Designing a minibinder against Faecalicatena xylulokinase

Target sequence, possibly a single domain of the xylulokinase: MHRECPDGPSPILVLPYFNGSGTPLCDMESKGAIVGLTLSSTRHDILKGILDSLCYELKFNIETMGKSGIPIQGLRATGGGARSPLWLQTKADVTGLTVETLECKEAGCLGSAVLAAVGAGIYDTIEQAVKQMVRPGMSYRPREEQSGRYQEQYQVYKSLYGCLKPVFHKM

Starting binder: RFWFHLDPYDPDDPEELAAYRKAYKLAAKRLRRIAKKRGLDVDVVLAAFERAVSFSRSTGGSELIFVMDDDDDN

In silico complex, binder last:
């Protein structure tokens, strides 16, 4: 019998600091970790744990921006991440923000092309350039029940680094 | 309302790196202006912004365009 990737929080927590923690933790000795493995754990539980951890880090960044006085009110995804419905839905559920995909209207109209057009003076602002060069794709809204489950796991995730930091520094 | 877009870039491609740096400067300039207008600590705002975009790039994940409220009154 084949197990699928969970559509809610993984039972496995992953610290994704495989090359240390740069800004904002500023801990160059941080390491990755996979926590909560059992004999019943699957590769899909681990994969989803990795996706969850990236979303938890995104949530932390959004909270940090909000605490600085600049609230983030929505997310838009482009590139490779815009091709994974599971990841996009997870981002929405974890952050509590709607995630919209964007599609380029022109060939080569990636985000770098948008920024180049503003930098070259073709458009006055990034908002103007986006309106002219891209269009909305799919929309992923937070699911209330799943967001609650992710919020509980997020609190555990946040405490995990503090618990492991003394261990990493001894390794 | 405004948002800014920071695409993934290939660090070995000088043209993409230059475009990213220019985009980052434009976003940072705008955030600095908003922070001053709201009486916020500019350094704290910019550090939070750098953290948000730097982590996204380091994981090779999707690039996200953050939608932020513009402080200009309509």
């Amino acid at each position: 019998m084949h197990r699928e990737c969970p559509d809610g929080p993984s039972p496995i927590l992953v610290l994704p600091y495989f090359n240390g923690s740069g800004t904002p933790l500023c801990d160059m000795e941080s390491k990755g970790a996979i926590v909560g493995l059992t004999l019943s754990s699957t590769r899909h539980d681990i994969l989803k744990g990795i996706l969850d951890s990236l979303c938890y880090e995104l949530k932390f960044n959004i909270e940090t921006m909000g605490k600085s006085g600049i609230p983030i009110q929505g997310l838009r995804a482009t590139g490779g991440g815009a091709r994974s419905p599971l990841w996009l839905q997870t981002k929405a559920d974890v952050t509590g923000l709607t995630v919209e995909t964007l599609e380029c209207k022109e060939a080569g109209c990636l985000g770098s092309a948008v920024l180049a057009a503003v930098g070259a003076g073709i458009y006055d602002t990034i908002e103007q350039a986006v309106k002219q060069m891209v269009r909305p794709g799919m929309s992923y809204r937070p699911r209330e029940e799943q967001s609650g489950r992710y919020q509980e796991q997020y609190q555990v995730y946040k405490s995990l680094y503090g618990c492991l930091k003394p261990v990493f520094h001894k390794m | 309302r405004f948002w800014f877009h920071l695409d993934p870039y290939d660090p070995d491609d000088p043209e993409e790196l230059a475009a990213y740096r220019k985009a980052y400067k434009l976003a940072a300039k705008r955030l600095r202006r908003i922070a001053k207008k709201r009486g916020l600590d500019v350094d704290v705002v910019l550090a939070a912004f750098e953290r948000a975009v730097s982590f996204s790039r380091s994981t090779g994940g999707s690039e996200l365009i953050f939608v932020m409220d513009d402080d200009d009154d309509n």

Every structure and binding outcome here is a computed prediction, and none has been measured.

1. The binder mutation Ala48→Val is predicted to bind far worse than the starting design. Ala48, in the binder's second helix, rests against target Thr64 and Met65, and with valine no reliable complex emerges. The site probably lacks room for a branched side chain, and valine also suits helices less well. The starting sequence remains the working design.

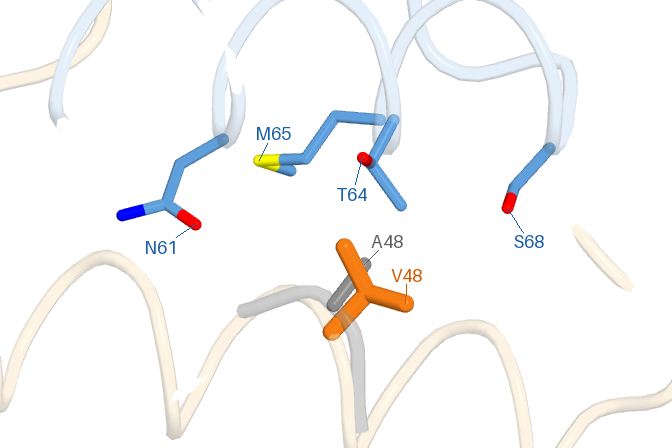
Ala48→Val near target Thr64 and Met65, with the old side chain gray, the new one orange and target residues blue. In every panel, a dashed line is a polar contact in that particular model; the text counts only contacts that most of the models share.

2. With Leu6→Phe, Asp7→Glu, Leu40→Glu and Val45→Arg, predicted binding is far worse, and the candidate is dropped. Binder Asp7 originally hydrogen-bonds to target Thr78 and Gly111, while Leu6 has no stable partner. Binder Leu40 and Val45 both cover target Ile70. Charges beside that hydrophobic residue are a plausible cost, but the candidate cannot be placed reliably enough to tell.

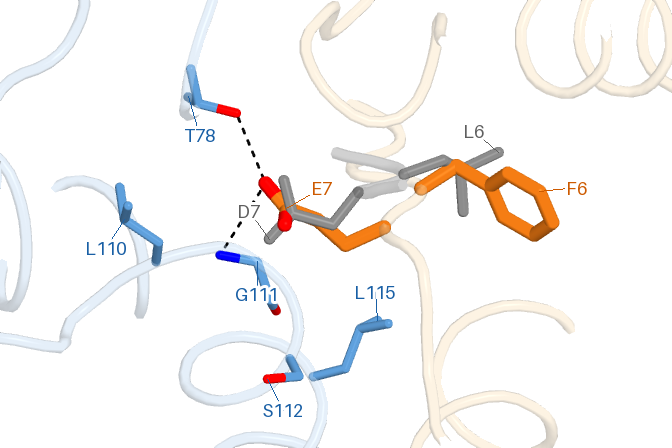
Asp7→Glu and Leu6→Phe, with target Thr78, Leu110 and Gly111.

3. A candidate carrying Phe2→Asp, Leu26→Phe, Ile65→Val and Phe66→Gly is expected to bind far worse and is discarded. In the binder's second strand, Ile65 pairs with the backbone of target Arg76, and Phe66 nestles among target Leu58, Ile72 and Leu75. The other two positions contribute little contact. Glycine removes the ring and loosens the strand, which may be why no convincing complex forms.

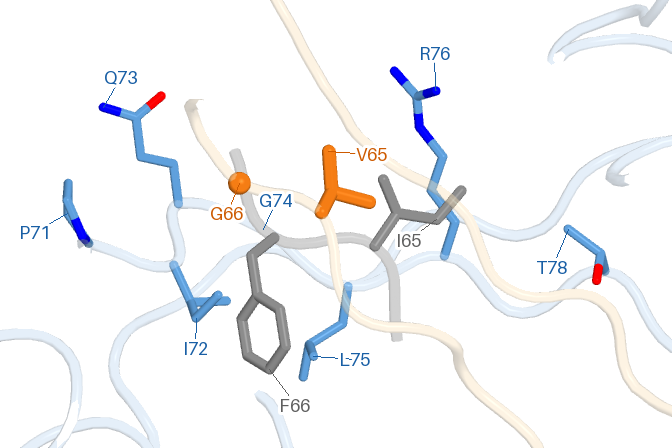
Ile65→Val and Phe66→Gly, with target Ile72, Leu75 and Arg76.

4. Gly61→Met and Glu63→Asp together give better predicted binding. Binder Gly61, in the loop before the second strand, has no lasting contact, whereas methionine reaches target Leu54, Trp87 and Lys91. Binder Asp63 keeps the backbone pairing with target Thr78 and adds hydrogen bonds to the backbone of target Gly80 and Gly81. Either the added nonpolar burial or the polar anchoring could be responsible, and both mutations enter the working design.

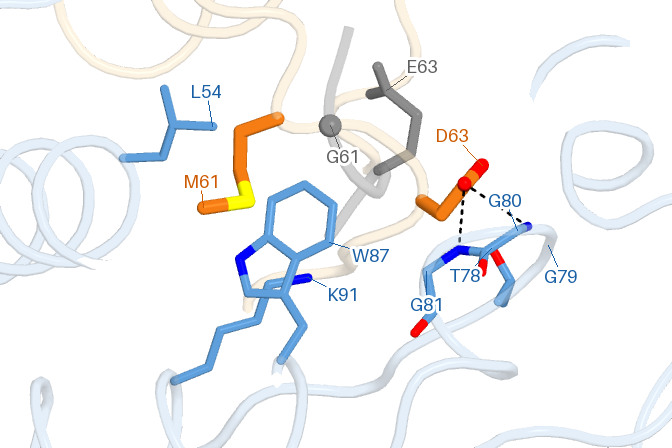
Gly61→Met and Glu63→Asp, with target Leu54, Thr78, Gly80, Gly81 and Trp87.

5. Pairing Lys22→Leu with Arg38→Tyr yields a candidate predicted to bind far worse. Both sit in the binder's first helix, where Lys22 touches target Gly119 and Arg38 hydrogen-bonds to the backbone of target Gly69. Tyrosine may be unable to reproduce that bond, although the new arrangement is too uncertain to inspect. Neither mutation is kept.

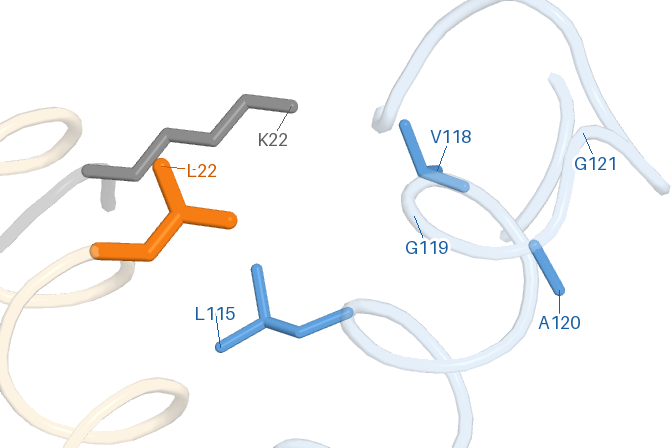
Lys22→Leu, with target Leu115, Val118 and Gly119.

6. For Leu26→Ile, Arg30→Phe, Leu40→Val and Phe49→Tyr, the prediction is far worse binding, so the working design stands. Binder Arg30 forms a salt bridge with target Glu127, which phenylalanine cannot do, and binder Leu40 lies against target Gly69 and Ile70, which a shorter valine may miss. The other two residues only graze the target. With no dependable complex, the blame cannot be divided.

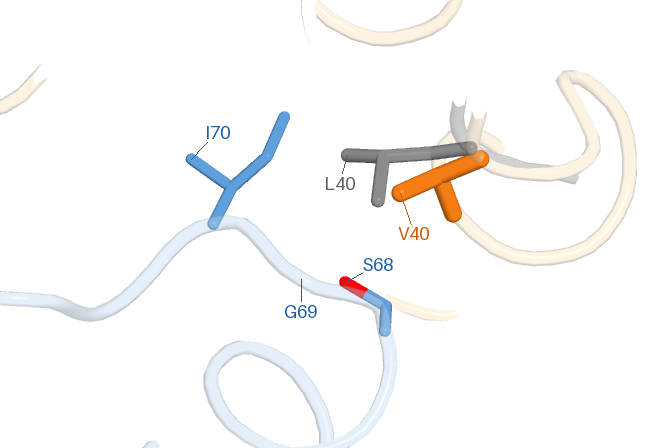
Leu40→Val overlaid on the working design's pose, with target Ser68, Gly69 and Ile70.

7. Ala52→Leu alone is predicted to bind better and joins the working design. This position in the binder's second helix touches target Asn61 both before and after. Elsewhere, binder Ile34 gains contact with target Ile70 and binder Ile65 with target Thr78, while binder Asp63 loses its bond to target Gly81. Leucine may fill spare room at the interface, though the contacts only partly explain the gain.

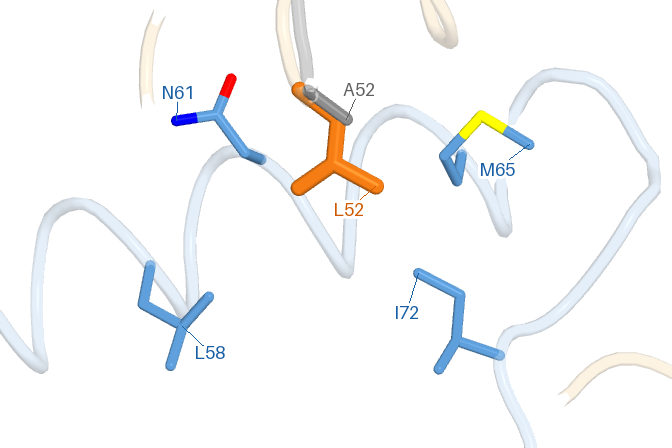
Ala52→Leu, with target Leu58, Asn61, Met65 and Ile72.

8. His5→Tyr with Asp63→Glu leaves predicted binding about the same. Binder His5, in a loop, touches target Ile126; tyrosine also reaches target Thr78, Val114 and Leu115 and hydrogen-bonds to the Gly111 backbone. Binder Glu63 retains the pairing with target Thr78 and bonds to Gly80 and Gly81. Extra contacts need not improve a prediction, and neither mutation is carried forward.

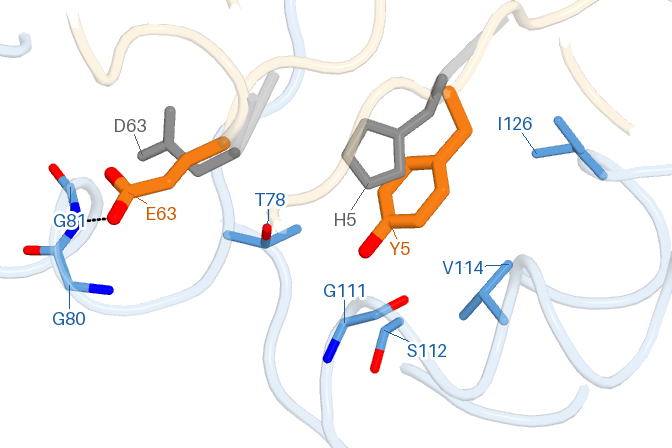
His5→Tyr and Asp63→Glu, with target Thr78, Gly80, Gly111 and Ile126.

9. The candidate with Asp7→Phe, Leu40→His, Asp63→Tyr and Val67→His is modelled to bind worse and is set aside. Binder Tyr63 loses the hydrogen bonds to target Thr78, and binder His67 keeps the backbone pairing with target Gln73 but not Gly74. Binder His40 gives up target Ile70, and binder position 7 trades target Ser112 and Leu115 for Gly111 and Val134. Frayed strand pairing is a plausible cause, but the whole binder also shifts.

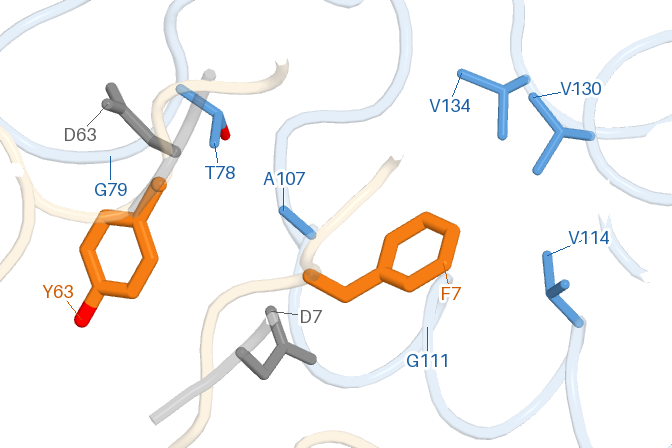
Asp63→Tyr and Asp7→Phe, with target Thr78, Gly111 and Val134.

10. Combining Arg30→Glu, Leu40→Thr, Phe55→Glu and Ile65→Val makes predicted binding far worse. Binder position 30 loses its salt bridge to target Glu127. Binder Phe55, in the second helix, lies across target Glu57, Leu58 and Asn61, and its replacement puts a negative charge beside Glu57. Binder Thr40 loses target Ile70, and Val65 keeps only target Arg76. Repulsion and thinner packing probably both contribute, and nothing is retained.

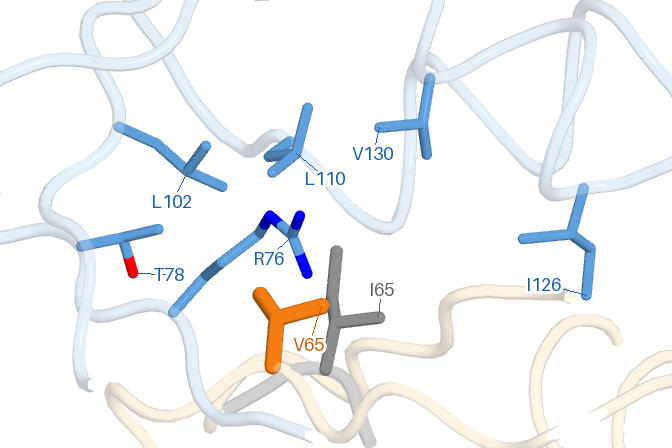
Ile65→Val, with target Arg76, Thr78 and Ile126.

11. With His5→Val, Leu6→Pro, Met68→Phe and Asp69→Pro, the candidate is predicted to bind better. At the end of the binder's second strand, Phe68 keeps target Ile72 and exchanges Ile70 for Met65, while binder Pro69 picks up target Ile70 alongside Gln73. Binder Val5 still touches target Ile126, and position 6 still has no steady partner. Binder Leu31 and Phe49 also settle against target Met65, suggesting fuller coverage of this hydrophobic patch. All four mutations pass into the working design, their separate effects unknown.

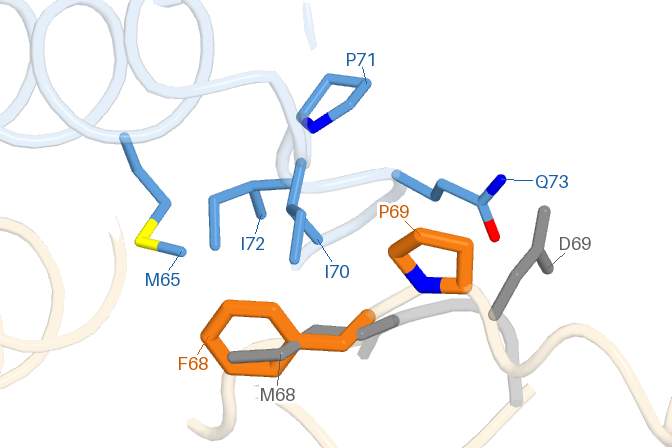
Met68→Phe and Asp69→Pro, with target Met65, Ile70, Ile72 and Gln73.

12. Val67→Ile is predicted to bind about as well as the working design. Either binder residue pairs with the backbone of target Gln73 and Gly74 and leans on Arg76. Both are branched residues suited to strands, so the extra carbon appears to matter little. Valine stays.

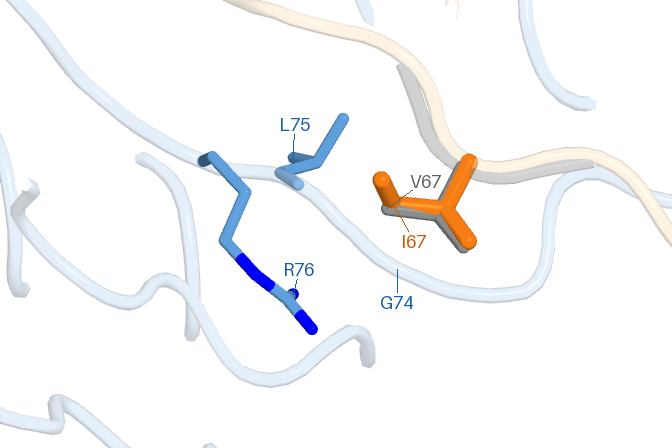
Val67→Ile, with target Gly74, Leu75 and Arg76.

13. Asp7→Gln, Arg30→Glu, Leu52→Lys and Phe55→Ala produce far worse predicted binding and are not adopted. Binder Asp7 only brushes target Leu115, but Arg30 pairs with target Glu127, Leu52 now contacts target Asn61 and Ile72, and Phe55 covers target Leu58. The candidate finds no trustworthy placement, perhaps because it reverses a paired charge, buries another and removes a ring all at once.

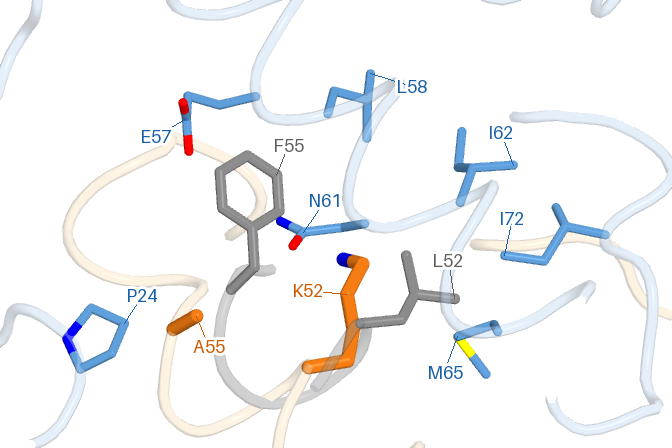
Leu52→Lys and Phe55→Ala, with target Glu57, Leu58, Asn61 and Ile72.

14. The single mutation Leu31→Tyr is expected to bind far worse. From the binder's first helix, Leu31 touches target Met65 and Ile70, whereas tyrosine holds no steady contact. Binder Arg38 also loses its bond to target Gly69, and binder Pro69 leaves target Ile70. The bulkier, more polar ring probably does not fit this hydrophobic junction, and leucine is retained.

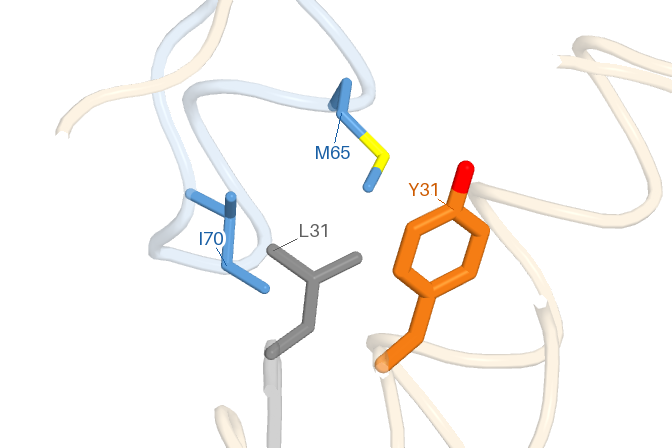
Leu31→Tyr, with target Met65 and Ile70.

15. After Leu64→Phe and Phe66→Pro, predicted binding is worse, and the working design is unchanged. Binder position 64 keeps target Leu58 but loses Ala77 and Lys91, while position 66 keeps target Ile72 but loses Leu58 and Leu75. Proline is small and fits strands poorly, so it may disturb both packing and shape, though the phenylalanine could share the blame.

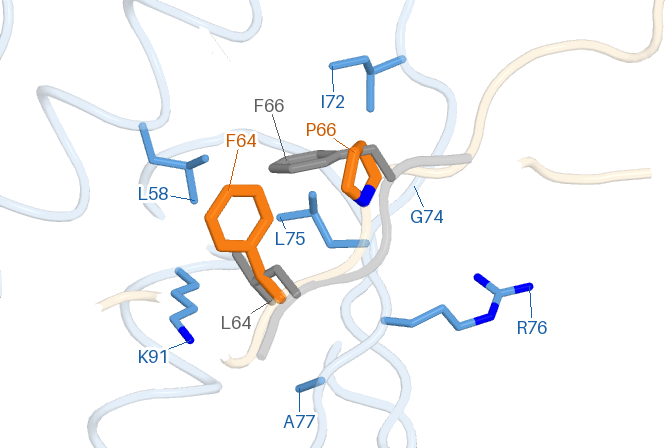
Leu64→Phe and Phe66→Pro, with target Leu58, Ile72, Leu75 and Ala77.

The best design overall is candidate 11, which is predicted to bind far better than the start. It carries His5→Val, Leu6→Pro, Ala52→Leu, Gly61→Met, Glu63→Asp, Met68→Phe and Asp69→Pro.

Its sequence: RFWFVPDPYDPDDPEELAAYRKAYKLAAKRLRRIAKKRGLDVDVVLAAFERLVSFSRSTGMSDLIFVFPDDDDN

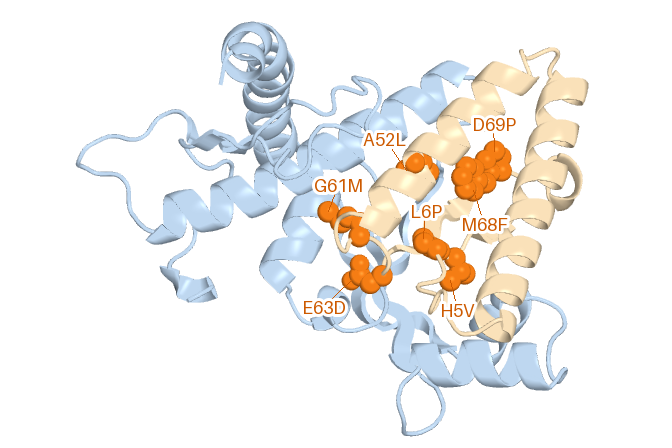
The whole final complex, with the target pale blue, the binder pale orange and side chains that differ from the start as orange spheres.

Against this target, the predictions favor a binder that pairs with a strand and covers the hydrophobic surface beside it. Binder positions 63, 65 and 67 supply backbone hydrogen bonds along target Gln73 to Thr78, with valine or isoleucine equally acceptable at 67. Binder Leu64, Phe66 and Phe68 lay large nonpolar side chains over the region of target Leu58, Met65 and Ile72, supported by binder Leu31, Leu40, Leu52 and Phe55. Of the adopted mutations, only Leu52 shows its benefit alone; binder Met61, reaching target Trp87, and the others succeed in combinations.

Size preferences are local: the predictions favor small alanine at binder position 48, larger leucine at 52, and leucine over tyrosine at 31. They also favor keeping binder Arg30 opposite target Glu127 and binder Arg38 by the backbone of target Gly69, though that evidence comes from grouped mutations. With the same caution, the changes to avoid are charges at binder positions 40, 45, 52 and 55, especially an acid facing target Glu57, and glycine or proline in place of binder Phe66.